The surface this binder covers is a shallow mix of helix, strand and loop on a MerR family transcriptional regulator from Actinotalea, possibly a single domain of that protein. One target helix offers small and hydrophobic side chains, followed by an arginine. Nearby lie two tyrosines and a loop containing glycine, proline and acidic residues.

Target sequence: MNYDIEVVELPPRPAAVVRRAKIRPDDVGAFVATAVGEVMTVVRRQGVLPAGPPFTRYGRSADGVLEVEVGVPTSAPVRDVGRVAAMELPGGRAVRTRHTGPYAGVGAAHEAVTHWMTQHGLAVRDLPWESYLDGPEVPRPRTDVVVPCQGVV

Starting binder sequence: MELRLDEYSTAEDIIEAARDYIENVPGASPERKKKALKALERYERGVERGEIEADPDTVIALQVWILVLL

Folding the sequences together gives this model.
């Protein structure tokens, strides 16, 4: 429940992702597992290096339907192959916090960041993402929640 | 060769499936296989000690992490 929340300045980052529109929340886990394999295969075959932890990036359409991007930051842009596409994680000002605990509990970190941003006059500027710093072999894995932000007028 | 840990029902079967995959996957260097096996051993010990609950989200995370390490 107690999250240390910070405002940071991020560099833009090349990344390789698989995107899925119109995904049900119950299907996100299976999609993530499959998508990471596809991404890693493309990245390695092209001689590109992973340049950071795997991430999921969330969006909603006008109808409220969940959309998800799953991928890794990369040392250079990949060439698009199949469902795997190059993209750029947005740089600039962002609100960030670290969740230490079960992956299923990360929603509390999102709620904390949302509340904190309202209290500090900050609005969402671009889609948030979760960056997975530790694997499940760590009993309380670290997950960063990152929300690009801007001032409220 | 596709890794699908969600096809297995016990933590023991999941860990054995992951080990077999890591040991037999083509194209991964011995160094990356060693790192993945080390992470799997830590996971196995954590489950045995009751420090890690092998729920469905954690099993998905295990599959993801193995693929990232390889």
């Amino acid at each position: 429940m107690n999250y240390d929340i910070e405002v940071v300045e991020l560099p833009p980052r090349p990344a390789a992702v698989v995107r899925r529109a119109k995904i049900r929340p119950d299907d996100v886990g299976a999609f993530v597992a499959t998508a990471v394999g596809e991404v890693m295969t493309v990245v390695r075959r092209q001689g590109v290096l992973p340049a950071g932890p795997p991430f999921t990036r969330y969006g909603r359409s006008a109808d409220g339907v969940l959309e998800v991007e799953v991928g890794v930051p990369t040392s250079a842009p990949v060439r698009d192959v199949g469902r795997v596409a190059a993209m750029e994680l947005p740089g600039g000002r962002a609100v960030r916090t670290r969740h230490t605990g079960p992956y299923a509990g990360v929603g509390a970190a999102h709620e904390a960041v949302t509340h904190w941003m309202t209290q500090h006059g900050l609005a969402v500027r671009d889609l948030p993402w979760e960056s997975y710093l530790d694997g499940p072999e760590v009993p309380r894995p670290r997950t960063d929640v990152v929300v690009p932000c801007q001032g409220v007028v | 060769m596709e890794l699908r840990l969600d096809e297995y029902s016990t933590a023991e079967d999941i860990i054995e499936a992951a080990r077999d995959y890591i040991e037999n996957v083509p194209g991964a260097s011995p160094e990356r296989k060693k790192k993945a096996l080390k992470a799997l051993e830590r996971y196995e010990r954590g489950v045995e000690r009751g420090e890690i609950e092998a729920d469905p989200d954690t099993v998905i995370a295990l599959q993801v992490w193995i693929l990232v390490l390889l």

The 70-residue minibinder meets this surface mainly through its third helix, helped by its second helix and the loop between them. All structures and changes in binding described here are computed, and none has been checked by experiment. Each variant mutates the running best, initially the starting binder, and is compared with it.

What happens with D57V + A61R, both in the binder's third helix?

Prediction: The variant ranks lower and is set aside. Val57 rests on target Tyr103, whereas Asp57 only grazed target Ala104. Arg61 keeps alanine's contact with target Tyr103, loses Pro136, and packs against and hydrogen-bonds to Tyr132. Removing an acid or placing a charge among aromatic rings could be costly, but the two effects cannot be separated.

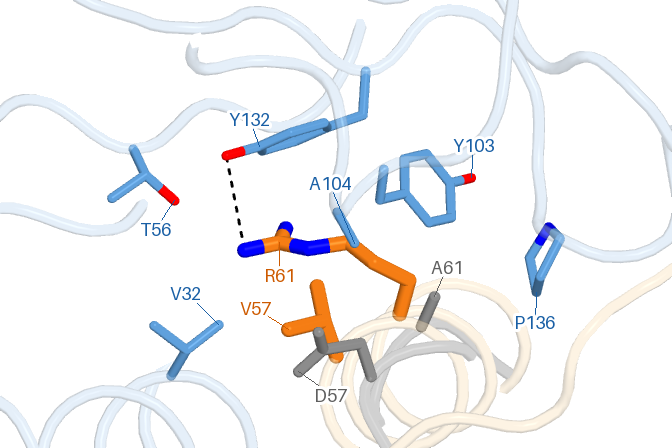
A61R and D57V near target Tyr103, Ala104, Tyr132 and Pro136, with old side chains gray, new ones orange and target residues blue. The close-ups each come from a single predicted structure, whose polar contacts are dashed; a bond that most other predictions lack is treated as absent in the text.

How does D6L + W65F fare, changing an early loop and the third helix?

Prediction: It ranks higher and becomes the running best. Phe65 retains tryptophan's contacts with target Pro54, Asp134, Gly135 and Pro136, and adds Tyr132. Leu6 brushes target Ala30, where aspartate had no lasting contact. The smaller ring may settle better into its site, though either mutation could supply the gain.

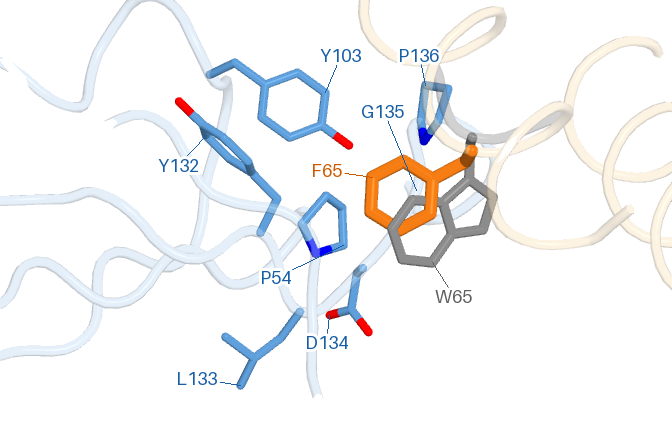
W65F among target Pro54, Tyr132, Asp134, Gly135 and Pro136.

What does E51D do in the loop before the third helix?

Prediction: The ranking is essentially unchanged, and Glu51 stays. Both acids only skim target Pro139, so shortening this side chain seems to matter little.

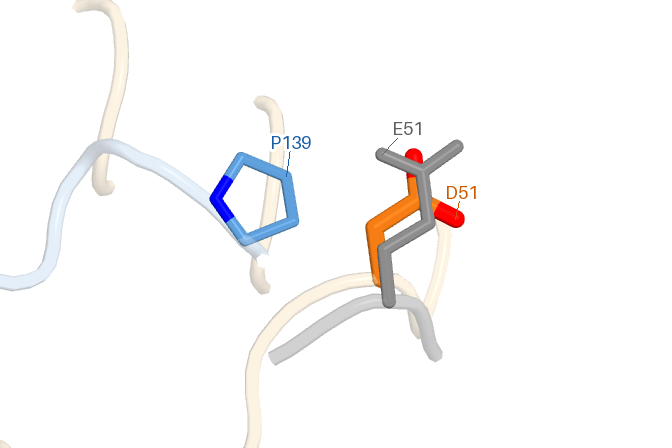
E51D beside target Pro139.

What follows from I52V + T58V, in that loop and the third helix?

Prediction: This pair ranks far lower. In the running best, Ile52 packs against target Glu137, while Thr58 lightly touches target Tyr103 and Pro136. The variant has no reliably modelled position on the target. Losing a methyl group at 52 or a hydroxyl at 58 might be responsible.

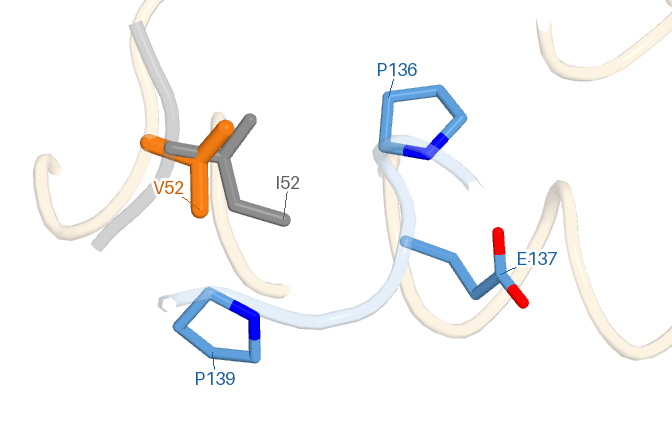
I52V, overlaid on the earlier design's pose, near target Pro136, Glu137 and Pro139.

How does the third helix take D57E + V68I?

Prediction: The variant ranks about level and is not kept. Glu57 sits more firmly on target Ala104 than aspartate did. Ile68 keeps valine's contacts with target Met40 and Pro54, adds Val36, and makes a backbone hydrogen bond to Arg44. Both mutations preserve the side chain's character, and the added contacts bring no net gain.

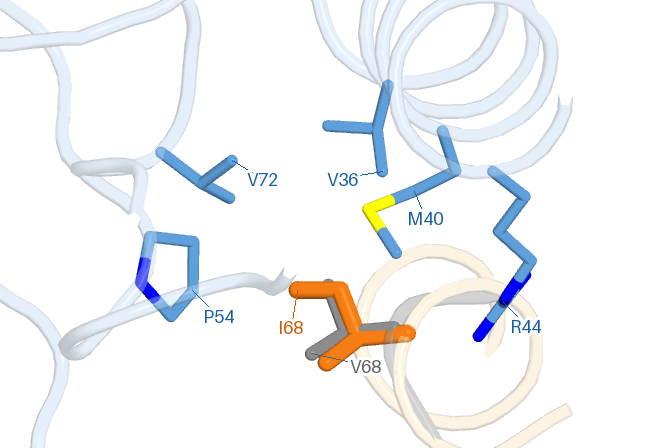
V68I among target Val36, Met40, Arg44 and Pro54.

What about R32Q + D57V, in the second and third helices?

Prediction: The ranking falls far lower. Binder Arg32 lies close to target Arg44, so removing its positive charge might be expected to ease repulsion. Yet with Asp57 also replaced beside target Tyr103 and Ala104, no dependable pose emerges. Both variants containing D57V have lost ground, though neither isolates it.

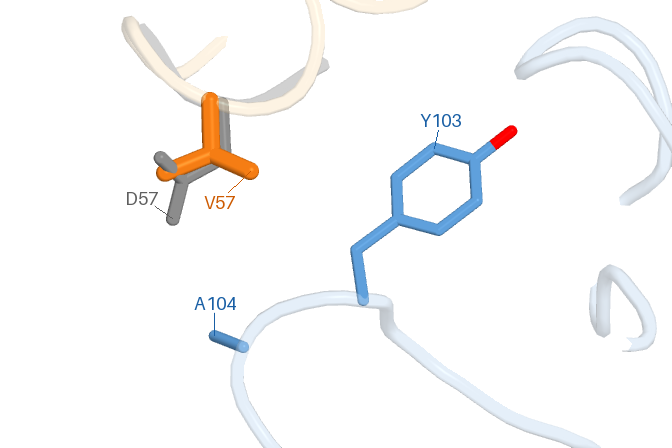
D57V beside target Tyr103 and Ala104.

Where does E51Y + L70R land, altering a loop and the binder's last residue?

Prediction: It lands far lower. Glu51 and Leu70 make only glancing contacts, with target Pro139 and Arg44 respectively, and the variant cannot be placed with confidence. Arg70 might repel target Arg44, but the bulky Tyr51 could also contribute.

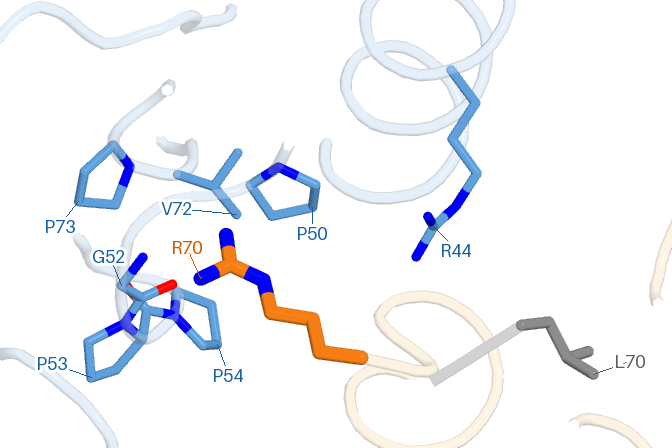
L70R, overlaid on the earlier design's pose, near target Arg44, Pro53 and Pro54.

What does the loop mutation I52F do alone?

Prediction: On its own, it ranks far lower. Phe52 keeps isoleucine's contact with target Glu137 and adds Val138 and Pro139, so lost contacts do not explain the drop. The binder's loop may need isoleucine's particular size and branching, which would also fit the earlier result with valine.

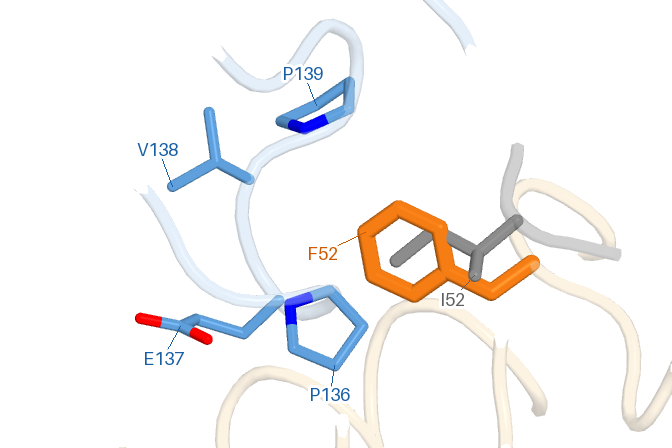
I52F against target Glu137, Val138 and Pro139.

How does L62F + L69I compare, with both changes in the third helix?

Prediction: The variant comes out far lower. Phe62 packs on target Pro136 as leucine did, and Ile69 makes a faint new contact with target Arg44. Binder Arg32 gains packing on target Arg44 and binder Thr58 on target Pro136, but binder Phe65 loses that proline. The larger ring at 62 may crowd its neighbor.

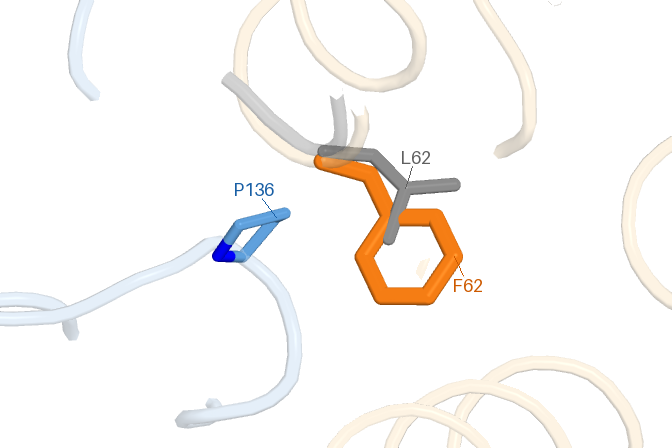
L62F beside target Pro136.

And R32M + L62F, spanning the second and third helices?

Prediction: This also ranks far lower. Met32 avoids the like-charge pairing with target Arg44 but finds no stable partner. Phe62 again sits on target Pro136, which binder Thr58 gains and binder Phe65 loses, the latter picking up target Leu133. The repeated rearrangement points toward L62F without proving it responsible.

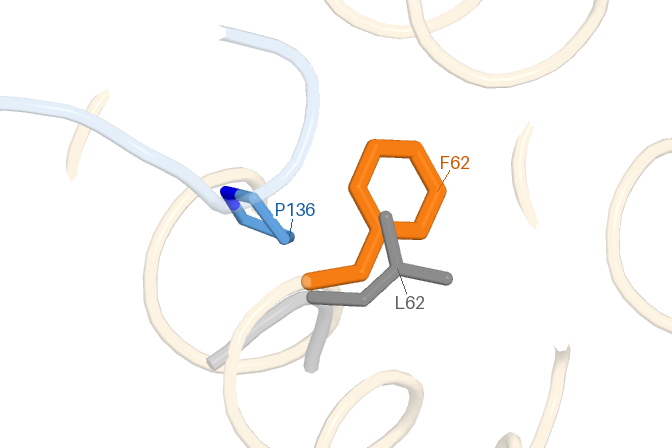
L62F next to target Pro136.

What is the effect of D57T + L62P in the third helix?

Prediction: The pair ranks far lower, with no trustworthy pose. It replaces both the acid near target Ala104 and the leucine on target Pro136. Proline lacks the backbone hydrogen that a helix needs, so distortion of the main binding helix is a plausible cause.

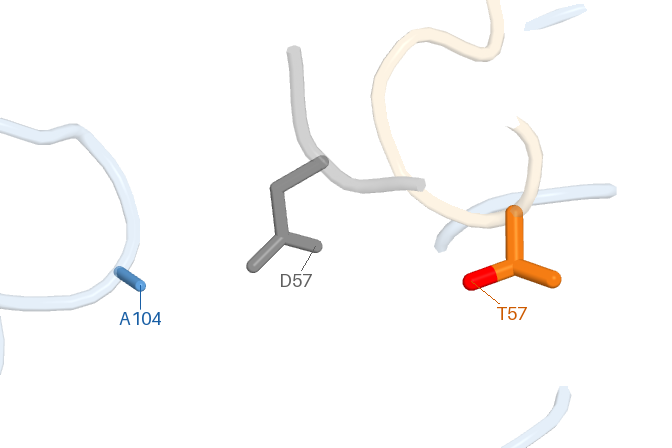
D57T, overlaid on the earlier design's pose, beside target Ala104.

What happens with D57W by itself?

Prediction: This single mutation ranks far lower. Trp57 presses on target Ala104, which aspartate only brushed, and the binder shifts position. Since glutamate was tolerated, the site may prefer a modest acidic side chain to a large ring.

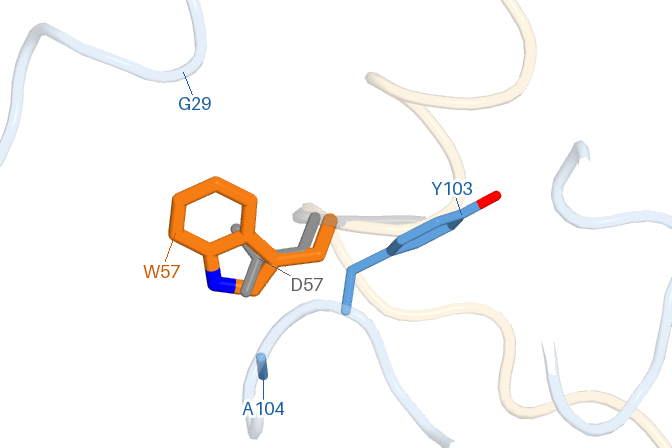
D57W near target Gly29, Tyr103 and Ala104.

How does the binder's end respond to L70N?

Prediction: The variant ranks far lower, and its placement becomes uncertain. Leu70's slight contact with target Arg44 hardly explains so large a loss. Both polar replacements have now fared poorly, suggesting that this leucine's hydrophobicity may support the binder's own structure.

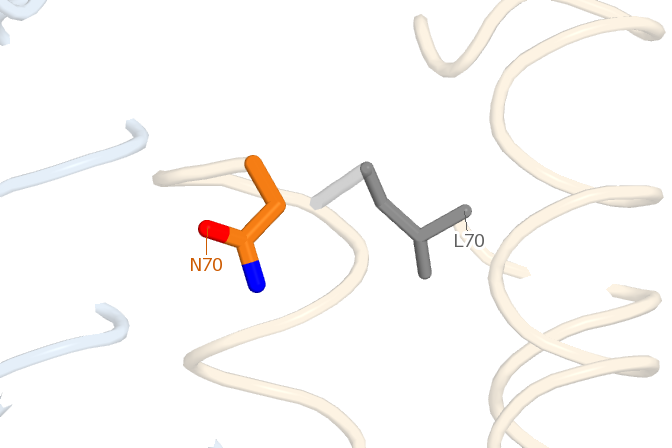
L70N, overlaid on the earlier design's pose, with no target residue near enough to draw.

What comes of L6E + L62Y, in the early loop and third helix?

Prediction: It ranks far lower and yields no convincing pose. Position 6 becomes acidic again where leucine brushed target Ala30, and a polar aromatic ring replaces the leucine on target Pro136. Every replacement of Leu62 has accompanied a large drop, always alongside another mutation.

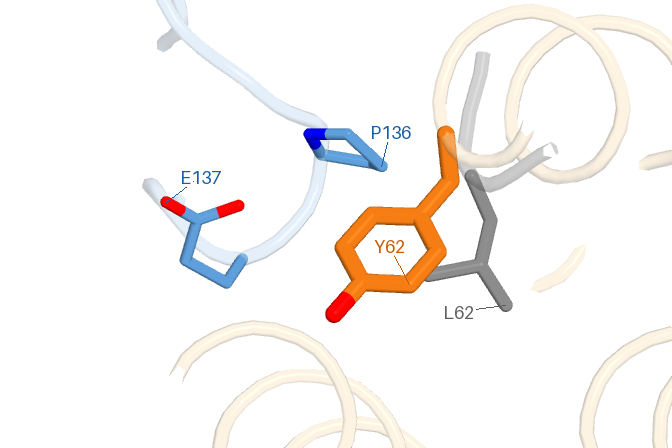
L62Y near target Pro136 and Glu137.

How does A61M fare in the third helix?

Prediction: The variant ranks higher and takes over as the running best. Met61 preserves alanine's contacts with target Tyr103 and Pro136 and extends to Tyr132. Binder Arg32 also gains packing on target Arg44, and binder Leu67 on target Gly37. Arginine reached Tyr132 too, so methionine's advantage may be that it fills this aromatic site without bringing a charge.

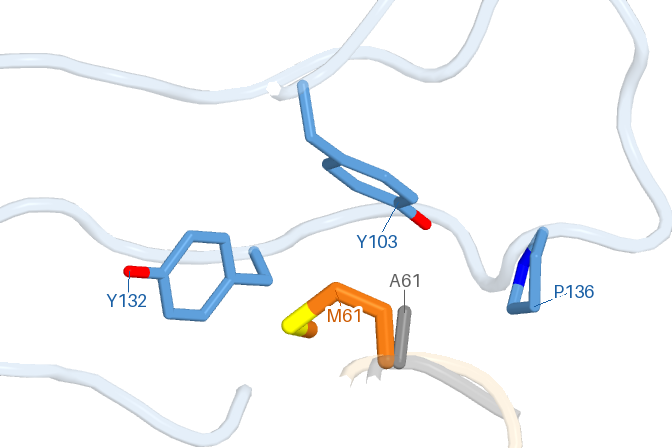
A61M among target Tyr103, Tyr132 and Pro136.

What does P56R + L67H do, near opposite ends of the third helix?

Prediction: The pair ranks higher and is carried forward. Arg56 lightly touches target Asp26, Gly29 and Ala30, where proline had no steady partner. His67 keeps leucine's contact with target Gly37 and adds Val36. Binder Ala39 gains target Glu137 and binder Ile60 gains target Ala33, while binder Met61 loses target Pro136 and binder Val68 loses target Met40. Closer seating on the target helix, or attraction to its Asp26, could explain the gain, but neither mutation is tested alone.

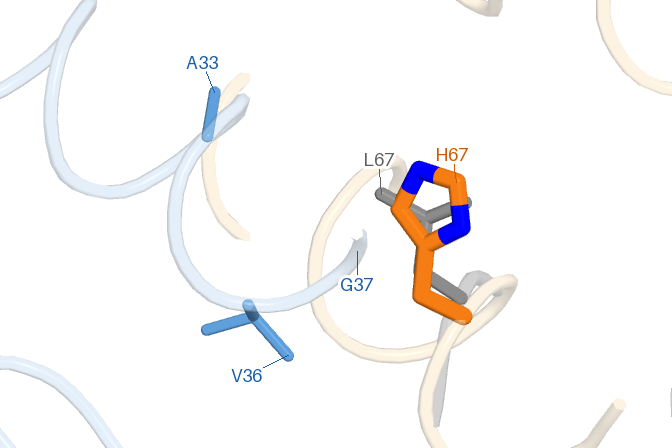
L67H near target Ala33, Val36 and Gly37.

Where does R32K + D57E rank, changing the second and third helices?

Prediction: There is no appreciable change, so the running best stands. Lys32 keeps the positive charge but only grazes target Arg44, against which arginine packed. Glu57 rests on target Ala104 as aspartate did. Binder Leu70 loses its backbone hydrogen bond to target Arg44, with no evident net cost.

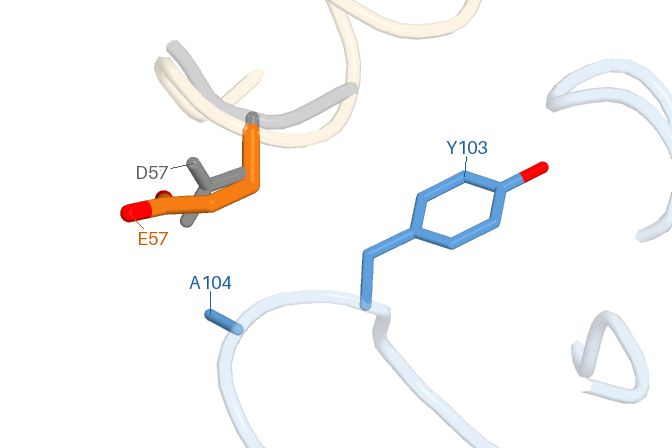
D57E beside target Tyr103 and Ala104.

The best design overall carries D6L + P56R + A61M + W65F + L67H. It ranks far higher than the starting binder, and its interface is predicted with confidence.

Final binder sequence: MELRLLEYSTAEDIIEAARDYIENVPGASPERKKKALKALERYERGVERGEIEADRDTVIMLQVFIHVLL

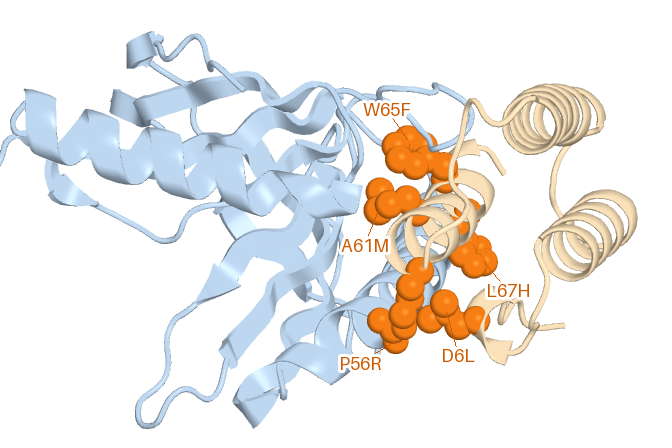
The final complex, with the target pale blue, the binder pale orange and side chains that differ from the start shown as orange spheres.

For this target, the predictions favor a binder helix with a closely fitted hydrophobic face. Position 61 suits a flexible, uncharged methionine against target Tyr103 and Tyr132. Phenylalanine at 65 spans target Pro54, Tyr132 and the loop from Asp134 to Pro136, with binder Leu62 beside it on that last proline. Binder Ile60, Gln63, Val64 and His67 cover the target helix from Gly29 to Gly37, and the backbones of binder Val68 and Leu70 hydrogen-bond to target Arg44. Leu6, Arg56, Phe65 and His67 in the binder each have support only as part of a pair.

Around this core, the predictions favor keeping binder Ala39, Arg42, Tyr43 and Ile52 against target Glu137, an acid at binder position 57, a positive residue at 32 and leucine at 70. They argue most directly against phenylalanine at 52, tryptophan at 57 and asparagine at 70, and, from paired mutations, against aromatic rings or proline at 62. Added contacts alone are a poor guide to predicted binding here, because a side chain can touch more of the target and still rank far lower.